# Side-chain replacements in a minibinder against a protein-tyrosine-phosphatase

The target was a protein-tyrosine-phosphatase from Gammaproteobacteria.

Target sequence: MFQKILVVCTGNICRSPVGAAFLTSHLPGRAIASAGLAACIGRPVDPAARSLAERDGLRVDDHLARQLTPELVHNHQLILVMGRAQRDGVVQMVPESWGKTMLFGKWLGDCEIEDPYRQSVEVFARTHEQLKAAATAWAARLE

Starting binder sequence: MELSPEERAFVDDNAFFFAGQSPIFKQFEDDMTPEEKAIFDRLKAKSEELGGPKAFVAFLRRLRQ

The predicted pose of the binder on its target:
């Protein structure tokens, strides 16, 4: 059973906080957190991502973006990234993490989850649905 | 020993399974397409050739260098 899970994207404002919130809703007894490879440190979840998350009953109001560190990677048992470039970034930072770093979209055919930052409402909506489906699939396998 | 590009990509996309061997990923094998199963079987054979899962993990970690 994976107790400590870290969800990683680039900015930590559009994707990983929402993905972490979805996973937490499925696995409320776990320690599920998020961070960014190039975080918009201190910023809340992007307003468009927040609106979509709230429609699904997620609470993301307390989130403040934070930078991914080697310590965060070491302290979590499973690292979930949005794309292969981010996987490579995590493994470059902490080579030991390759065996615990997986795509968030693994169970959606190894789907990479698109960065909606500064994109249209349609891109935010598509990304949101991908995060929702991916988190459901992960939760079913982590239970 | 060498991995084909196809084998290398499969390992990288499924690293947790190869490195950790967790029961929670039992569905992983059940969900493989025939193409994925073929790659997996070749990697399993290479693991046996190297002396089993521990030796294979050590080999895979060196490939990331």
């Amino acid at each position: 059973m994976f107790q400590k899970i870290l969800v990683v994207c680039t900015g930590n404002i559009c994707r990983s906080p929402v993905g972490a919130a979805f996973l937490t809703s499925h696995l409320p007894g776990r320690a599920i957190a998020s961070a960014g490879l190039a975080a918009c440190i201190g910023r809340p979840v992007d307003p468009a991502a927040r609106s979509l998350a709230e429609r699904d009953g997620l609470r993301v109001d307390d989130h403040l973006a934070r930078q991914l560190t080697p310590e965060l990677v070491h302290n979590h048992q499973l690292i979930l990234v949005m794309g292969r470039a981010q996987r490579d970034g995590v493994v470059q930072m902490v080579p030991e993490s390759w065996g615990k770093t997986m795509l968030f979209g693994k169970w959606l055919g190894d789907c990479e989850i698109e960065d909606p930052y500064r994109q249209s409402v349609e891109v935010f909506a598509r990304t949101h649905e991908q995060l929702k489906a991916a988190a459901t699939a992960w939760a079913a396998r982590l239970e | 020993m060498e991995l084909s590009p196809e084998e290398r990509a499969f390992v990288d996309d499924n690293a947790f399974f190869f490195a950790g061997q967790s029961p929670i990923f039992k569905q992983f094998e059940d969900d493989m397409t025939p193409e994925e199963k073929a790659i997996f079987d070749r990697l399993k054979a290479k693991s046996e050739e190297l002396g089993g899962p521990k030796a294979f993990v050590a080999f895979l970690r060196r490939l990331r260098q």

All structures and binding outcomes described here were computed predictions, not measurements.

## Round 1: Val11Thr, Asp12Phe and Ala19Pro

Following these replacements, the binder was predicted to bind far less tightly than the starting design, which remained the baseline. In the binder's first helix, Val11 had grazed target Trp98, Asp12 had made a backbone hydrogen bond with target Arg87, and Ala19 had rested against target Trp98 and Gly99. The variant could not be placed reliably. Proline may have distorted the helix, although no replacement was tested alone.

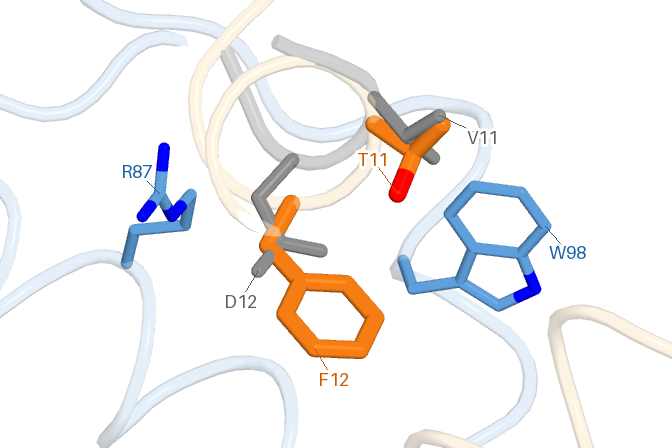
Asp12Phe and Val11Thr are overlaid on the baseline pose near target Arg87 and Trp98, with old side chains gray, new ones orange and target residues blue. Dashes in these pictures mark polar contacts in a single prediction; the text counts only contacts that most of the models share.

## Round 2: Asn14Phe, Ala15Ile and Ile24Leu

Carrying these replacements, the binder was greatly impaired in predicted binding. Binder Asn14 had hydrogen-bonded to target Lys106, Ala15 had touched target Trp98, and the loop residue Ile24 had leaned on target Arg141. No dependable complex emerged, but a phenylalanine side chain could not have supplied that hydrogen bond.

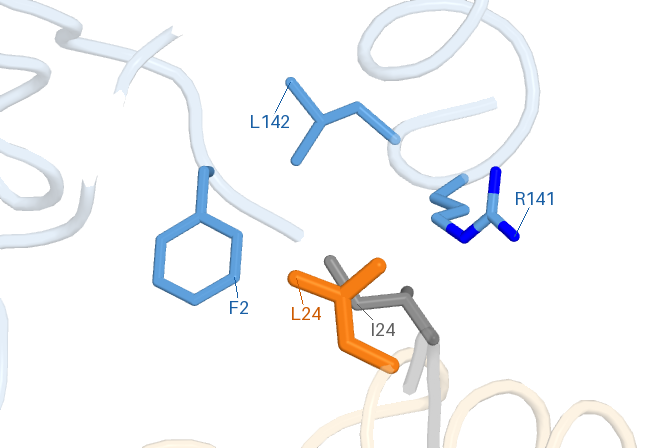
Ile24Leu is shown with target Phe2, Arg141 and Leu142.

## Round 3: Ala15Ile and Ile24Glu

This variant probably bound much less strongly than the baseline, and its position on the target was uncertain. Glutamate might in principle have paired with target Arg141, but it offered less nonpolar surface than binder Ile24. The branched isoleucine may also have crowded target Trp98 where alanine had fitted.

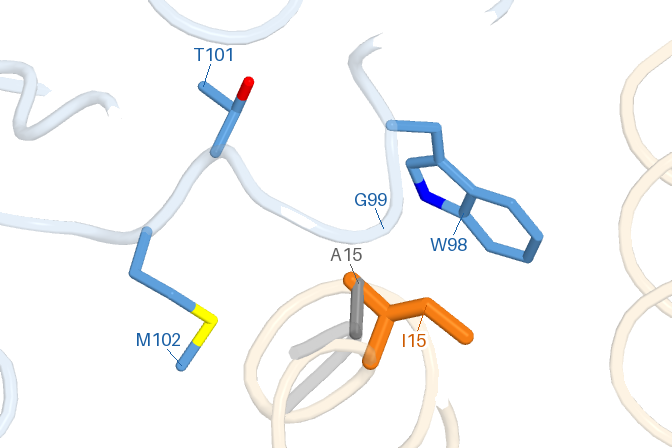
Ala15Ile is shown with target Trp98, Gly99, Thr101 and Met102.

## Round 4: Asp12Glu, Asn14His and Arg61Met

Between this variant and the baseline, the predicted advantage lay heavily with the baseline. Binder Asp12 and Asn14 had bonded to target Arg87 and Lys106, while Arg61, in the fourth helix, had lain against target Trp98. Glutamate preserved charge and histidine could still form hydrogen bonds, yet no convincing pose resulted, leaving the cause unresolved.

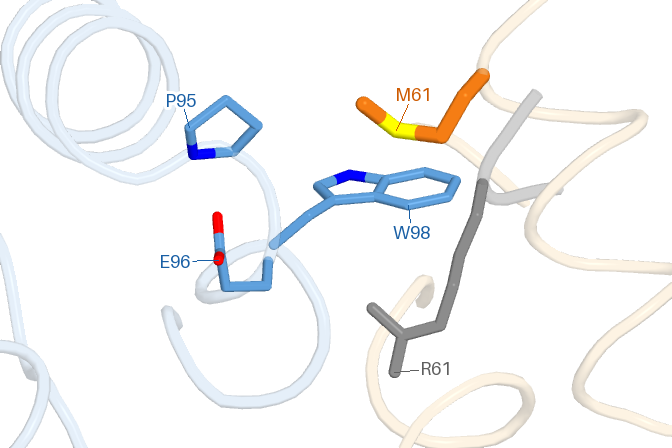
Arg61Met is shown with target Pro95, Glu96 and Trp98.

## Round 5: Asp13Ser, Gln27Met and Arg64Ile

The modelled interaction with the target suffered severely, and the variant found no reliable placement. Binder Asp13 had formed salt bridges with target Arg84 and Arg87, despite the like charge of target Asp110 nearby. Binder Arg64 had paired with target Asp88 and touched Trp98, whereas Gln27 had only brushed target Arg141. Removing both charged side chains plausibly contributed.

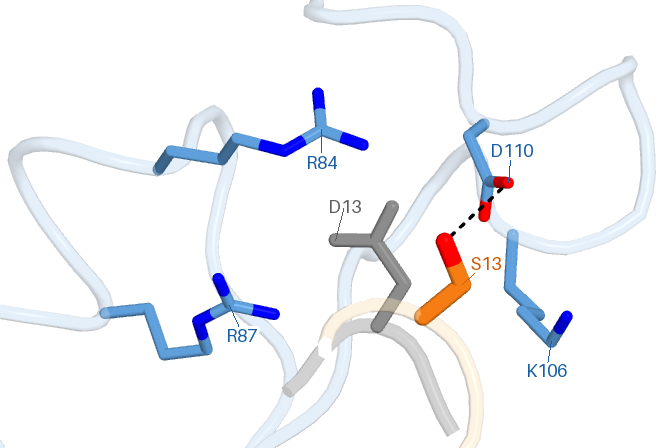
Asp13Ser is shown with target Arg84, Arg87, Lys106 and Asp110.

## Round 6: Asn14Gly and Ala15Val

This pair probably made a much worse binder, with no trustworthy pose. Glycine removed the amide that had reached target Lys106, and valine added bulk where alanine had met target Trp98. Both residues favor helices less than those they replaced, so the binder's first helix may also have loosened.

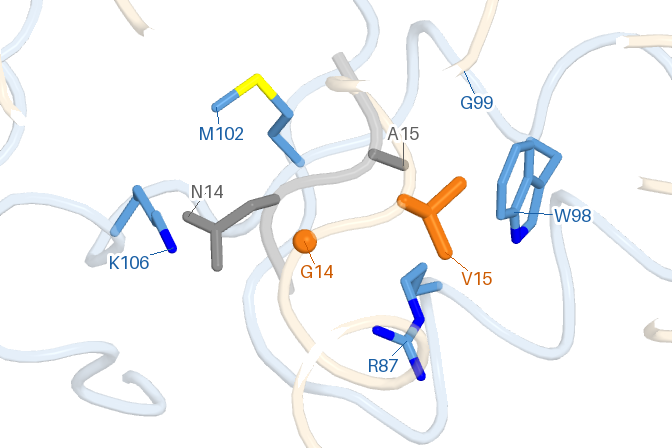
Ala15Val and Asn14Gly are shown with target Arg87, Trp98 and Lys106.

## Round 7: Ala15Lys and Ile24Leu

Following these replacements, the binder was expected to bind less tightly, though the decline was milder than before. Its placement was again doubtful, so the fate of the contacts with target Trp98 and Arg141 was unknown. Lysine, like isoleucine and valine, may have been too large for binder position 15.

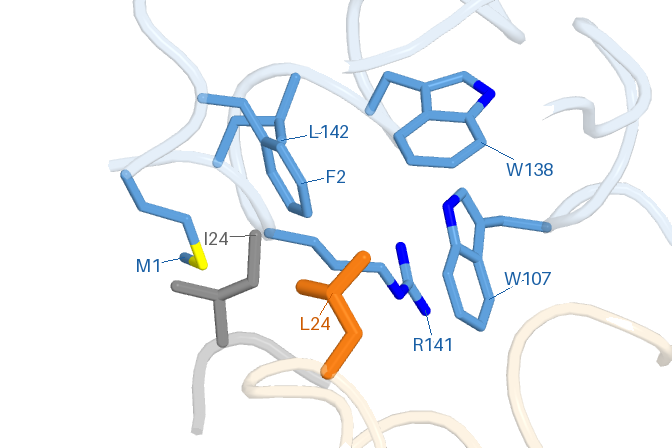
Ile24Leu is shown with target Trp107, Trp138, Arg141 and Leu142.

## Round 8: Ser22Gly, Ile24Val and Phe28His

Carrying this set, the binder was markedly impaired in computed binding and lacked a credible pose. Binder Ser22 had made no lasting target contact, Ile24 had touched target Arg141, and Phe28, in the second helix, had skimmed target Lys106 and Trp107. A more flexible loop and reduced nonpolar surface were both possible causes.

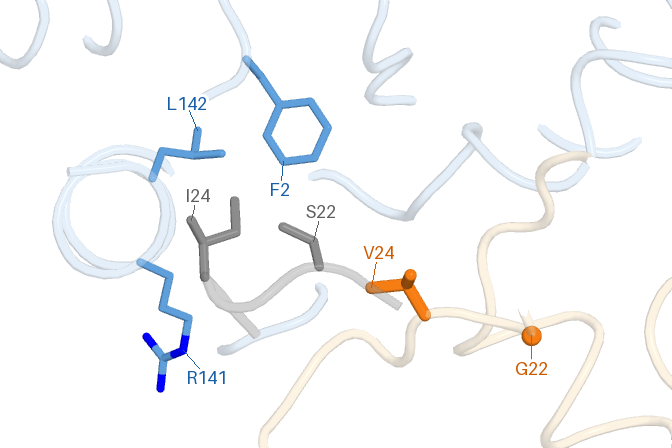
Ile24Val and Ser22Gly are overlaid on the baseline pose near target Phe2, Arg141 and Leu142.

## Round 9: Asn14Lys, Phe16Val and Ile24Val

This variant probably bound far less strongly, and its pose was unresolved. Binder Phe16 had packed against target Phe2, Leu78 and Met102, a hydrophobic patch that valine may have been too short to reach. Lysine put a positive charge where asparagine had bonded to target Lys106, and valine shortened the side chain facing target Arg141.

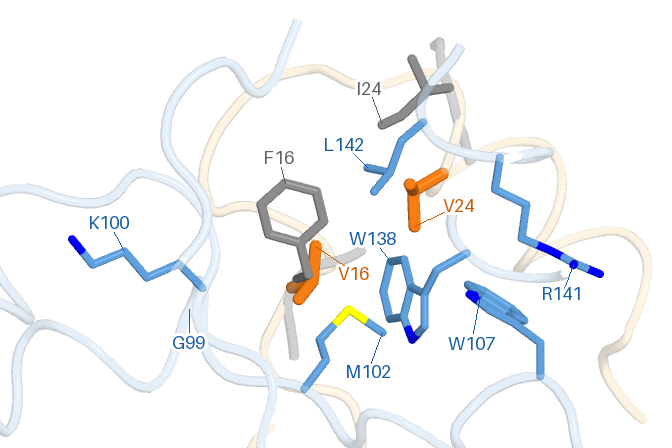
Phe16Val and Ile24Val are shown with target Met102, Trp138 and Arg141.

## Round 10: Asp12Gln and Ile24Met

In predicted binding, the baseline held the advantage over this variant. Binder Gln12 retained the backbone hydrogen bond with target Arg87, while Met24 kept the contact with target Arg141 and extended to Trp138 and Leu142. These contacts did not explain the decline.

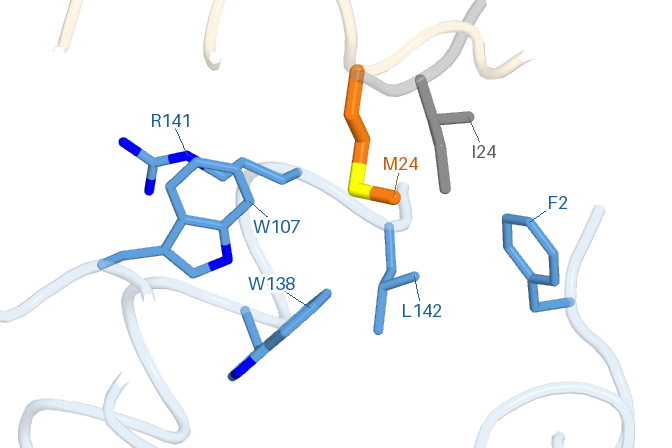
Ile24Met is shown with target Trp138, Arg141 and Leu142.

## Round 11: Asp12His, Phe25Glu and Val57Leu

The predicted interaction suffered greatly, leaving no dependable pose. Binder Asp12 had bonded to target Arg87, Val57 had scarcely reached target Trp98, and Phe25 had lacked a persistent target contact. If Phe25 supported the binder's own core, a charge there could have disturbed the fold.

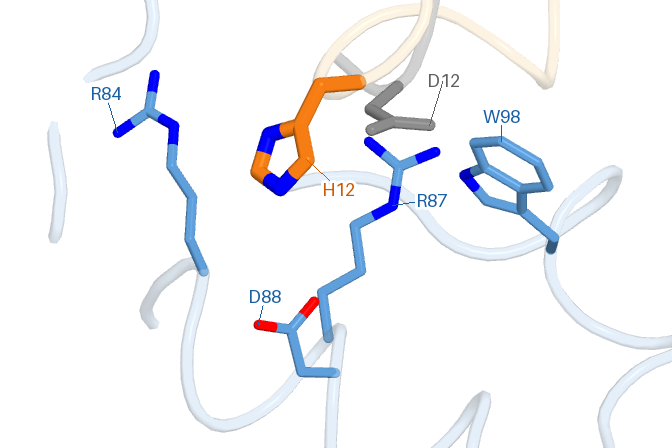
Asp12His is shown with target Arg84, Arg87, Asp88 and Trp98.

## Round 12: Phe25Tyr, Phe28Trp and Arg64Gln

These replacements probably made a better binder, and all three were carried into a new baseline. Binder Trp28 packed against target Trp107, which phenylalanine had only skimmed, so the larger ring may have closed a gap. Binder Tyr25 still made no lasting target contact. Binder Gln64 stayed against target Trp98 but gave up the salt bridge to Asp88, which was evidently dispensable in this combination.

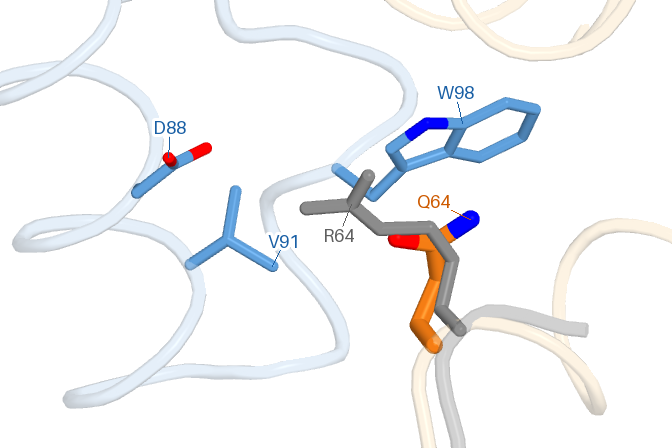
Arg64Gln is shown with target Asp88, Val91 and Trp98.

## Round 13: Val11Pro, Phe17Val and Leu60Tyr

Following these replacements, the binder was predicted to bind far less tightly than the new baseline and could not be positioned reliably. Binder Val11 and Leu60 had both rested on target Trp98, and Phe17 on target Met102 and Trp107. Helix distortion by proline, lost aromatic packing or crowding by tyrosine could each have contributed.

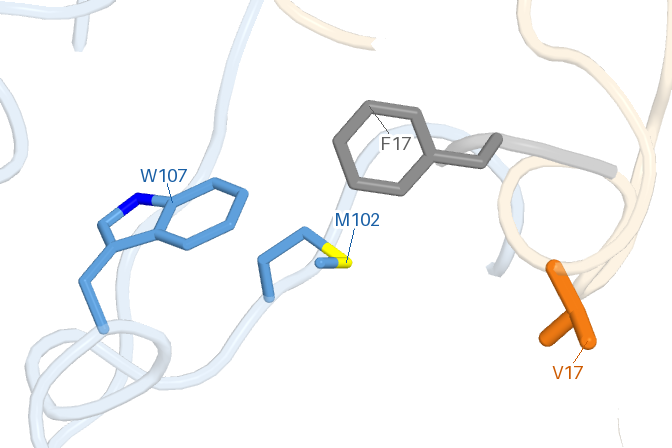
Phe17Val is overlaid on the baseline pose near target Met102 and Trp107.

## Round 14: Asp13Ala and Trp28His

Carrying this pair, the binder was severely impaired in modelled binding, with no secure placement. Alanine could not form the salt bridges to target Arg84 and Arg87, and histidine offered target Trp107 a smaller, more polar ring. The result echoed rounds 5 and 8 without separating the two effects.

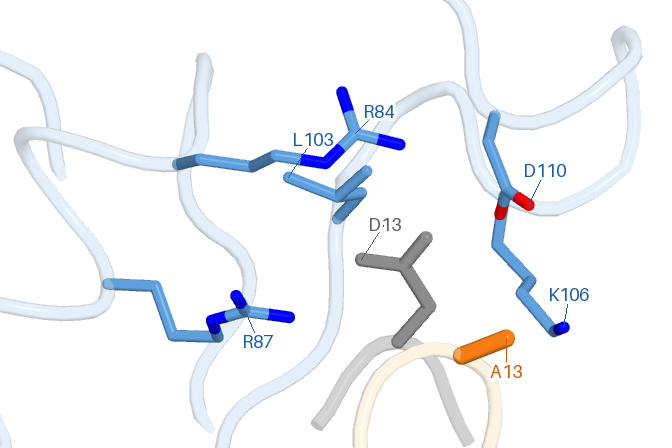
Asp13Ala is shown with target Arg84, Arg87 and Asp110.

## Round 15: Ala15Ser and Phe16Met

This variant probably bound much more strongly, and it became the baseline. Binder Ser15 kept alanine's contact with target Trp98 and added hydrogen bonds to the backbone of target Trp98 and Thr101. Binder Met16 remained against target Phe2 and Met102 while exchanging Leu78 for Trp138. Elsewhere, binder Pro23 came to touch target Phe2, and Asp13 target Asp110. A small hydroxyl and a flexible hydrophobic chain may together have allowed closer seating.

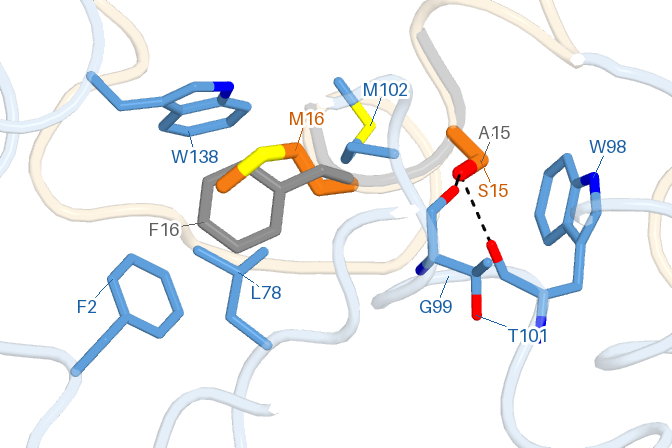
Phe16Met and Ala15Ser are shown with target Phe2, Trp98, Thr101, Met102 and Trp138.

## Round 16: Ser15Ile, Met16Phe and Ala19Glu

Against this variant, the baseline had a large predicted advantage and was retained. Binder Ile15 still touched target Trp98 but lost serine's hydrogen bonds, and the bond between binder Asp12 and target Trp98 also disappeared. Binder Phe16 met target Phe2, Leu78, Lys100 and Met102 but not Trp138, while Glu19 touched target Gly99 as alanine had. The lost hydrogen bonds offered a plausible, though unproven, explanation.

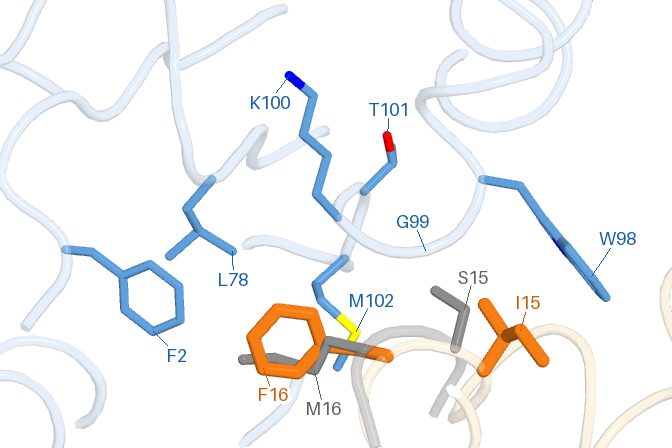
Met16Phe and Ser15Ile are shown with target Phe2, Leu78, Trp98, Thr101 and Met102.

## What the predictions favored

The best design came from round 15 and carried Ala15Ser, Phe16Met, Phe25Tyr, Phe28Trp and Arg64Gln. It had a confidently modelled interface and was predicted to bind far better than the starting design.

Final binder sequence: MELSPEERAFVDDNSMFFAGQSPIYKQWEDDMTPEEKAIFDRLKAKSEELGGPKAFVAFLRRLQQ

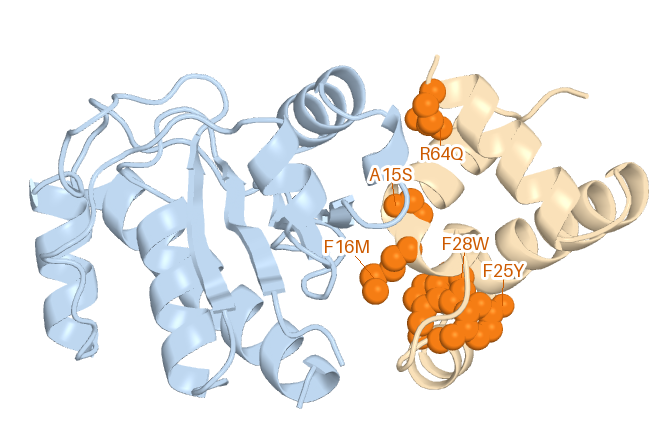
The final complex is shown with the target pale blue, the binder pale orange and side chains differing from the start as orange spheres.

The binder's first helix carried much of the interface. On its polar side, the predictions favored Asp12 near target Arg87 and Trp98, an acid at position 13 for target Arg84 and Arg87, and Asn14 for target Lys106. Binder position 15 suited a small hydroxyl-bearing side chain able to reach the target backbone, and position 16 a long, flexible hydrophobic one against target Phe2, Met102 and Trp138.

Farther along, the predictions favored aromatic rings at binder positions 17 and 28 against target Trp107, and isoleucine at 24 against target Arg141. Binder Leu60, Arg61 and Gln64 completed the packing around target Trp98.

The predictions disfavored variants with bulk at binder position 15, no charge at 13, valine at 16 or 17, histidine at 28, or proline in the first helix. Because every round combined replacements, these preferences remained inferences about the individual positions.